Mutating a nanobody against a bacterial DUF5615 protein

The target is a bacterial DUF5615 domain-containing protein, or one domain of it: MKLLADENIDKPIVARLRVDGHIVFYVAEIGPGLPDNKVIELSNKEEALLLTADKDFGELVFRQSLIMQGVILIRLAGLPSGYKAELVSKVIKEHI

The starting nanobody, numbered sequentially along its chain: EVQLVESGGGLVQAGGSLRLSCVASGITSGLDFMAWYRQPPGNERDWVATIFDDSLNYADSVKGRFTVSRDNAKNTLYLQMNSLEPEDTATYYCWDIREQIWGQGTLVTVSS

Predicted complex (target, then binder):
């Protein structure tokens, strides 16, 4: 599936999702510091599911249906990065 | 299968200009989601610029000096580099973001 990982998503999560066979557009690789409106535009244009760790941004996108493919809000701060990557991998598989 | 080949690198004096080319073959979606990266000697790759549809985004270090353009008839992405500084010395890569494909790079050396 296509995913857009916001800049606040840890690199190991992106790496795991790519190993799983997903197409991941990572904001940190595309344009560091892109504003939220550009992230929304990119996600819709590429028909990608948004993956973000920013609670306020994630909730706004969800409540106002700003992204057609939807959004997954990740709130896993404090967990080891490998553990976070495994959990996110499972959630993405169940969403399909 | 997408392939990217960069060219136009070389030795240039500080204050000079170069235009890099990235020729794409096997592209089916056009040159509308592409980036330029550079790798200074002994360092990691740094983001330079991205073209997404009609939007252009530049790293602060190159804003006003570098310009991205494309020629769809030639399947070529360009990086016009003006007012070059020794800090711009690097191997420059183009990246097809949608296809996740990198070019092989072209070396730019800026002498003082």
């Amino acid at each position: 599936m296509k995913l857009l990982a916001d800049e606040n998503i840890d690199k190991p999560i992106v790496a795991r999702l790519r190993v799983d066979g997903h197409i991941v557009f990572y904001v940190a690789e595309i344009g560091p510091g892109l504003p939220d409106n550009k992230v929304i535009e990119l996600s819709n244009k590429e028909e990608a599911l948004l993956l973000t760790a920013d609670k306020d941004f994630g909730e706004l996108v969800f409540r106002q249906s700003l992204i057609m493919q939807g959004v997954i809000l990740i709130r896993l701060a404090g967990l080891p990065s490998g553990y976070k990557a495994e959990l996110v991998s499972k959630v993405i598989k169940e969403h399909i | 299968e997408v392939q990217l080949v960069e060219s136009g690198g070389g030795l240039v004096q500080a204050g000079g200009s170069l235009r890099l080319s990235c020729v794409a073959s096997g592209i089916t979606s056009g040159l509308d989601f592409m980036a330029w990266y550079r790798q200074p000697p002994g360092n990691e790759r740094d983001w330079v610029a991205t073209i997404f549809d009609d939007s252009l985004n530049y790293a602060d270090s190159v804003k006003g000096r570098f310009t991205v353009s494309r020629d769809n008839a030639k399947n070529t992405l360009y990086l016009q580099m003006n007012s070059l500084e020794p800090e711009d010395t690097a191997t420059y890569y183009c990246w097809d973001i949608r296809e996740q494909i990198w070019g092989q790079g072209t070396l730019v050396t800026v002498s003082s």

All structures and changes in binding described here come from computation, not experiment.

The first variant carries E99N, at a CDR3 position that makes no lasting contact with the target. In the model, it appears to enhance binding and is kept. N99 makes no lasting contact either, so the contacts do not explain the gain.

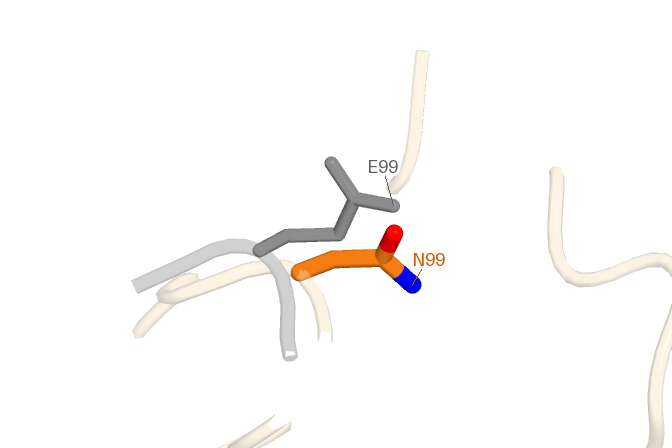
E99N, with the old side chain gray and the new one orange; target residues, blue in close-ups, are too distant to be drawn. The close-ups each come from a single predicted structure, whose polar contacts are dashed; some don't hold up in repeat predictions, and the text doesn't count them.

D32V + W95Y changes a CDR1 aspartate with no regular partner and a CDR3 tryptophan lying against target E29. The prediction is a far worse binder, and the pair is dropped. The nanobody cannot be placed reliably on the target, and neither mutation can be blamed alone.

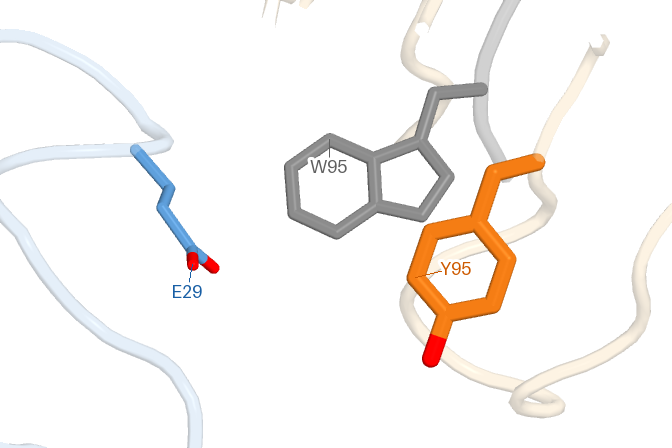
W95Y beside target E29.

R98M replaces the CDR3 arginine that forms a salt bridge with target E46. If we introduce it, we see much looser predicted binding, with no dependable arrangement of the complex. Methionine is long but uncharged, so losing the ion pair probably contributes.

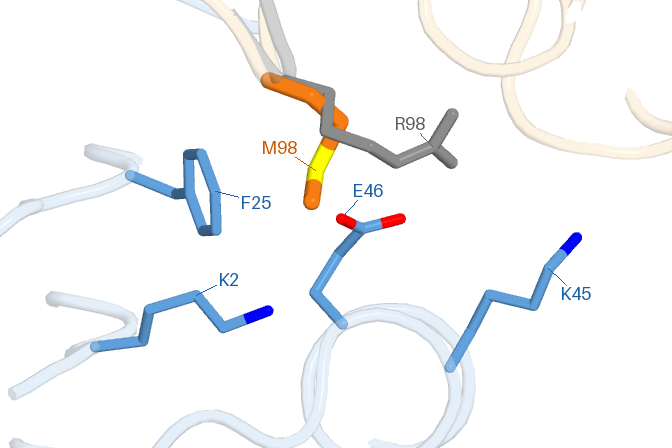
R98M overlaid on the earlier complex, with target K2, F25, K45 and E46.

F33N + R98W changes the same arginine along with the CDR1 phenylalanine that nestles among target F25, I30, L42 and E46. The pair leaves the modeled hold far looser than in the best design so far. No clear binding mode emerges. Losing either the nonpolar contact or the salt bridge could be responsible.

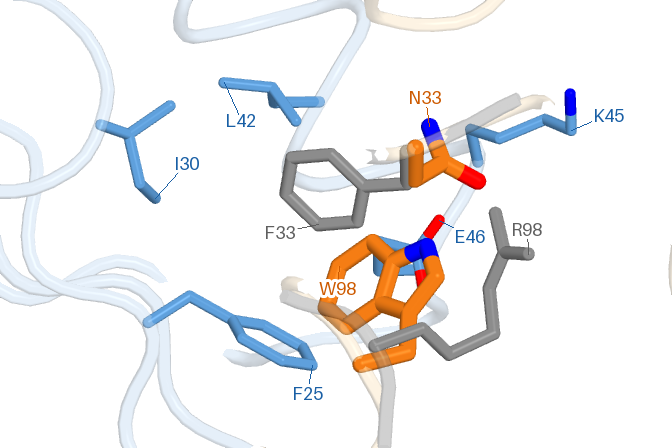
F33N + R98W overlaid on the earlier complex, with target F25, I30, L42, K45 and E46.

Modeled next is F52Q, at a CDR2 ring touching target E41, L42 and K45. It appears to impair binding. Of those partners Q52 retains only L42, although binder D53 now leans on target K45. A polar amide is probably a poor cover for this partly nonpolar surface.

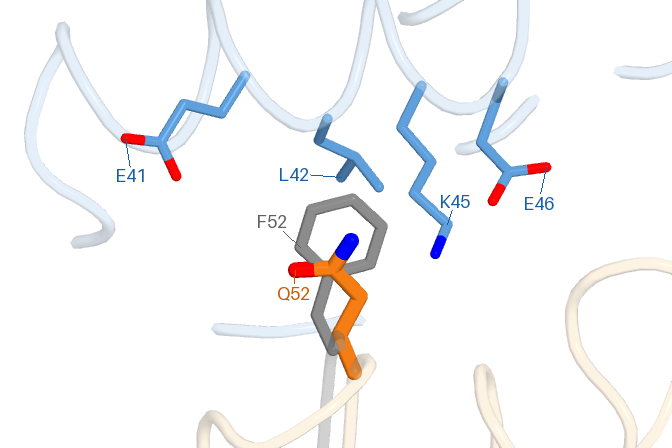
F52Q with target E41, L42, K45 and E46.

D32E lengthens the CDR1 aspartate that has no regular contact. It is predicted to give a far worse binder. E32 only grazes target K45, and binder S55 loses its hydrogen bond to target K38. These small changes do not readily explain so large a loss.

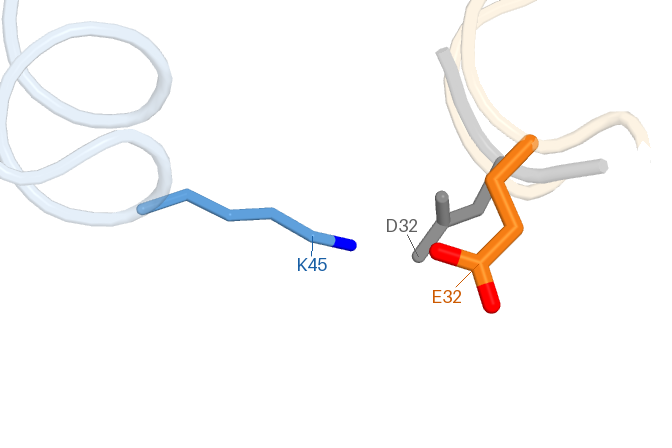
D32E near target K45.

D53Y + S55D alters two CDR2 residues: D53, salt-bridged to target K45, and S55, hydrogen-bonded to target K38. With both introduced, we see tighter predicted binding, and this becomes the best design so far. Y53 rests against K45, while D55 forms a salt bridge with K38 despite the like charge of target E41 nearby. Moving the ion pair while adding an aromatic contact may explain the gain, but the two effects are not separated.

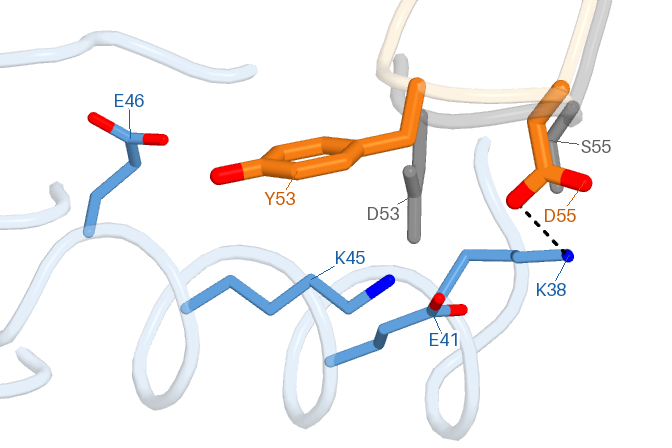
D53Y + S55D with target K38, E41, K45 and E46.

F52I puts a branched aliphatic chain in place of the ring that now touches target L42, K45 and E46. It leaves the computed hold tighter and is carried forward. I52 meets target L34, and binder Y53 gains contacts with target E41 and L42 and a hydrogen bond to E46. Binder W47, in the framework, loses its contacts with target I30 and G31. Isoleucine may make room for the tyrosine while keeping the position nonpolar, as glutamine does not.

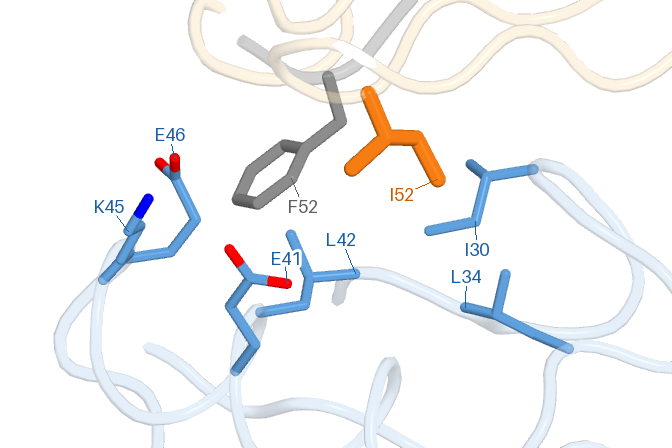
F52I with target I30, L34, E41, L42, K45 and E46.

D55I removes the carboxylate that pairs with target K38 and sits near target E41. As modeled, it impairs binding. I55 still touches K38 but cannot complement its charge, which is the likely cost. Binder D54 also comes close to the similarly charged E41.

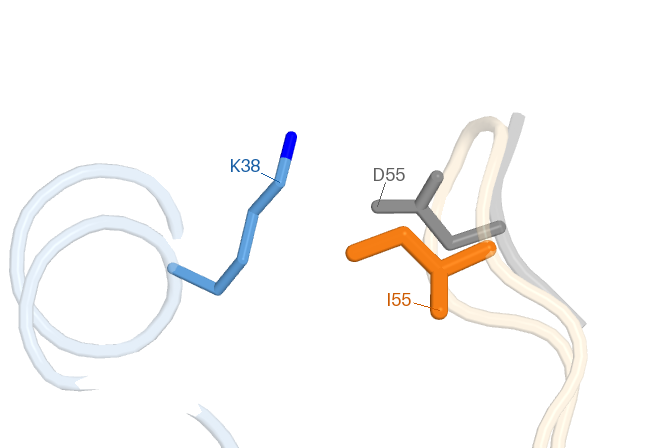
D55I beside target K38.

T50L + Y53F removes two CDR2 hydroxyls. T50 hydrogen-bonds to the backbone of target I30, and Y53 to target E46 while lying along its helix. The expected result is a far worse binder, with no trustworthy placement on the target. Either lost hydrogen bond, or the bulk of leucine, could be the cause.

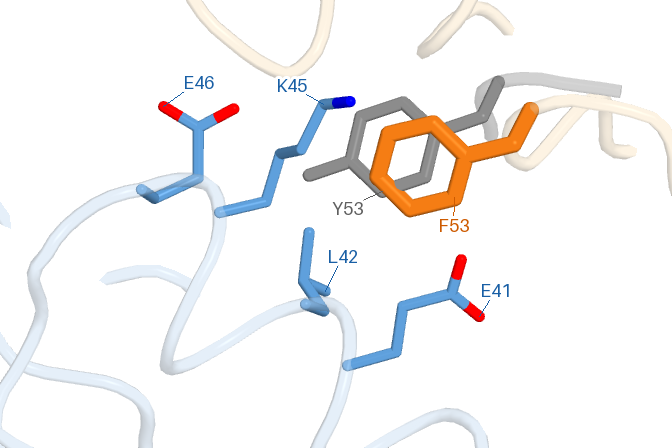
Y53F with target E41, L42, K45 and E46.

F33S shrinks the ring lodged among target F25, I30, L42 and E46. When we introduce it, predicted binding becomes much looser. S33 touches F25 and hydrogen-bonds to E46 but does not reach I30 or L42, and binder Y53 slips off target E41 and L42. A new polar bond apparently cannot replace the buried nonpolar surface.

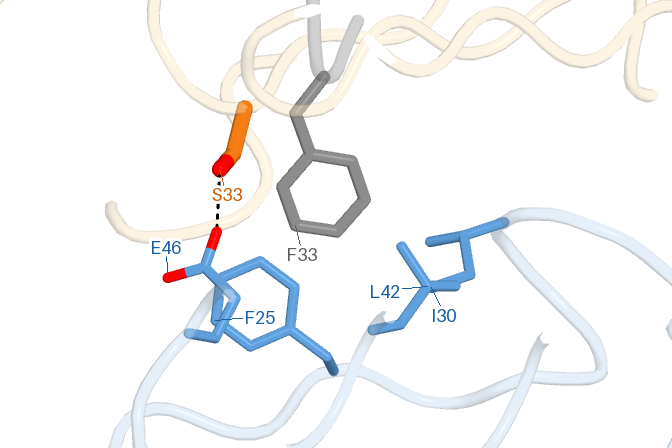
F33S with target F25, I30, L42 and E46.

R98N exchanges the arginine paired with target E46 for a short, neutral amide. It leaves the modeled hold far looser, and the complex has no well-defined geometry. Asparagine probably lacks both the reach and the charge that this position requires.

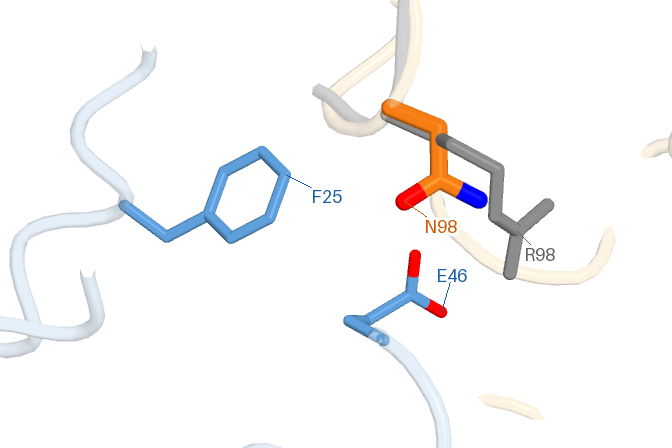
R98N overlaid on the earlier complex, with target F25 and E46.

The next model carries Y53L, replacing the tyrosine that lies across target E41, L42 and K45 and hydrogen-bonds to E46. It appears to impair binding severely, and new contacts cannot be assigned reliably. Leucine has neither a flat ring nor a hydroxyl, which suggests that hydrophobicity alone is insufficient here.

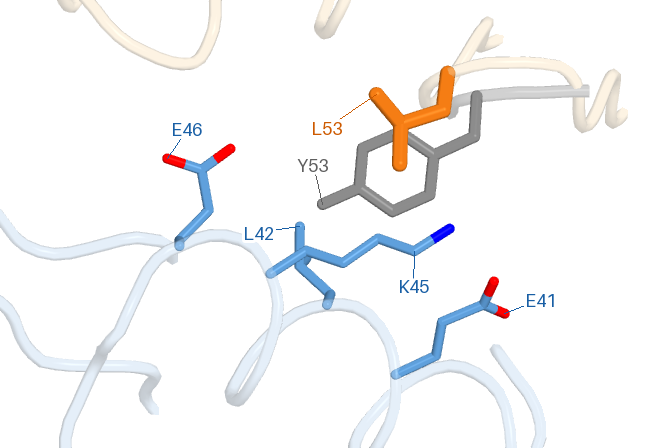
Y53L with target E41, L42, K45 and E46.

R98K offers target E46 a different cation in place of its arginine partner. The prediction is a far worse binder. K98 keeps the salt bridge but fits less closely against E46, and binder Y53 loses contact with target E41 and L42. The broad guanidinium group of arginine may therefore help position the interface in a way that charge alone cannot.

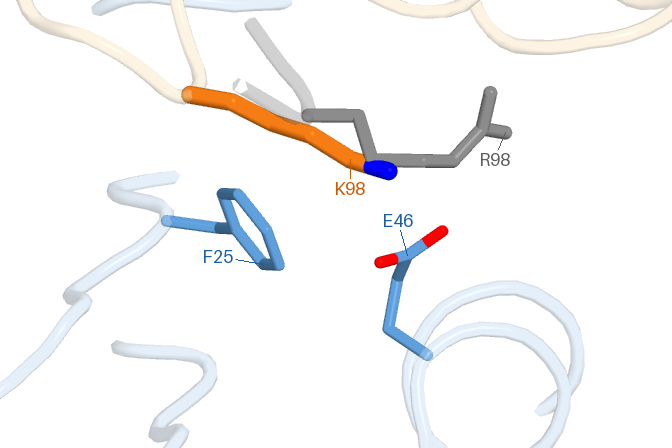
R98K with target F25 and E46.

F33I substitutes an aliphatic chain for the ring among target F25, I30, L42 and E46. With it in place, we see much looser computed binding. I33 keeps F25 and E46 but, like serine, misses I30 and L42. Binder Y53 and W95 lose contacts too. The site seems to need the size and shape of phenylalanine as well as its nonpolar character.

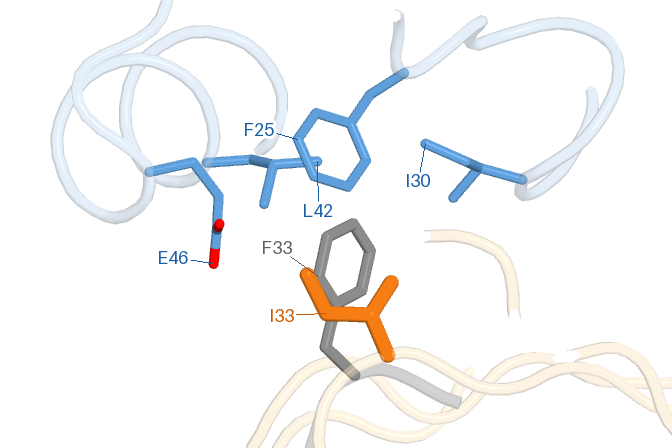
F33I with target F25, I30, L42 and E46.

D55E lengthens the acid that pairs with target K38 near target E41. It leaves the predicted hold about as it was, so D55 stays. E55 preserves the salt bridge and avoids E41, while binder I97 loses contact with target F25. Set beside D55I, this suggests that charge matters more here than length.

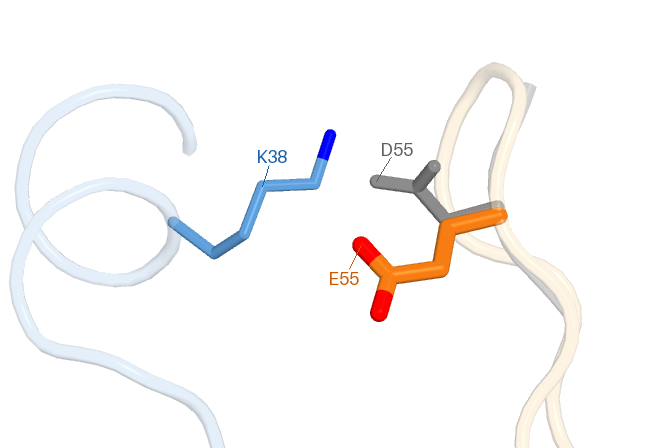
D55E beside target K38.

Y53R places a cation where tyrosine spans target E41, L42 and K45 and bonds to E46. In the model, it greatly impairs binding. R53 forms a salt bridge with E46 but gives up the other helix contacts and approaches the positive target K2. Binder F33 also loses target I30 and L42. The ion pair probably cannot repay the disrupted packing.

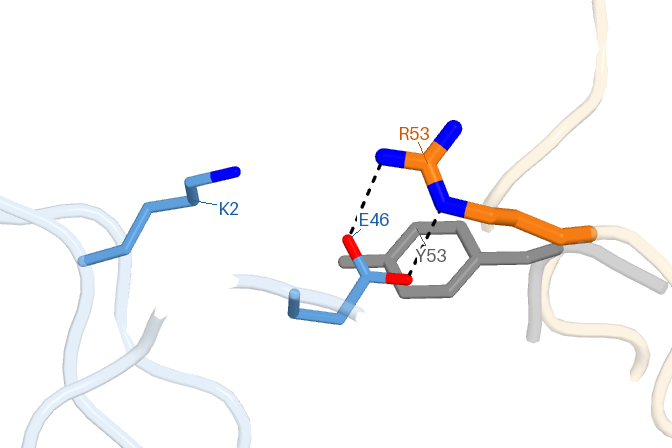
Y53R with target K2 and E46, the earlier binder overlaid on the new complex.

W95T + R98V shortens two CDR3 residues: the tryptophan against target E29 and I30, and the arginine bridging to target E46. This is expected to be a far worse binder, and its position on the target is uncertain. Small branched side chains probably cannot reach those partners, although each mutation's share of the loss is unknown.

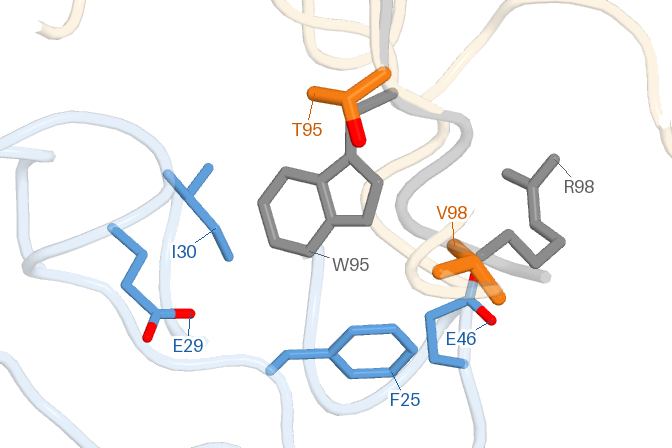
W95T + R98V with target F25, E29, I30 and E46.

Y53W + W95R changes the tyrosine on target E41, L42, K45 and E46 and the tryptophan on target E29 and I30. The pair leaves the modeled hold looser than in the best design so far. W53 keeps K45 and the hydrogen bond to E46 but loses E41 and L42. R95 forms a salt bridge with E29 but leaves I30 and nears the positive target R18. Reduced packing at either position, or charge repulsion, may be responsible.

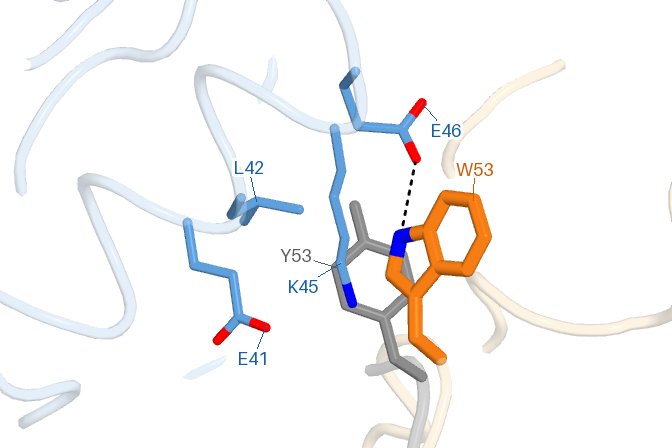
Y53W with target E41, L42, K45 and E46.

The best design overall carries F52I + D53Y + S55D + E99N. It is predicted to bind far better than the starting nanobody, and its interface is modeled with confidence.

Its sequence: EVQLVESGGGLVQAGGSLRLSCVASGITSGLDFMAWYRQPPGNERDWVATIIYDDLNYADSVKGRFTVSRDNAKNTLYLQMNSLEPEDTATYYCWDIRNQIWGQGTLVTVSS

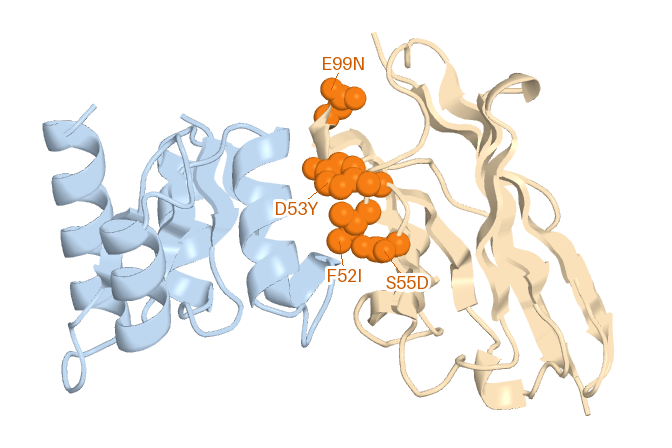
The final complex, with the target pale blue, the binder pale orange and the side chains that differ from the start as orange spheres.

The predictions favor a binder that covers the target's nonpolar F25, I30 and L42 and pairs with the charges around them. Binder F33, Y53 and R98 appear central: a phenylalanine to span that patch, a tyrosine to lie along the helix and hydrogen-bond to target E46, and an arginine to form a salt bridge with the same glutamate. Beside Y53, binder position 52 does better with isoleucine than with phenylalanine, and position 55 favors either acid opposite target K38. Asparagine is preferred to glutamate at binder position 99, for no evident structural reason.

The favored design also retains hydrogen bonds from binder Y37 and T50 to the backbone of target E29 and I30, and packing by binder W47, W95 and I97, although none of these residues is tested alone. The predictions argue against smaller side chains at binder position 33, leucine or arginine at 53, glutamine at 52, loss of the charge at 55, glutamate at 32, and replacement of R98 even by lysine. In these models, a new hydrogen bond or salt bridge does not make up for uncovering the target's nonpolar patch.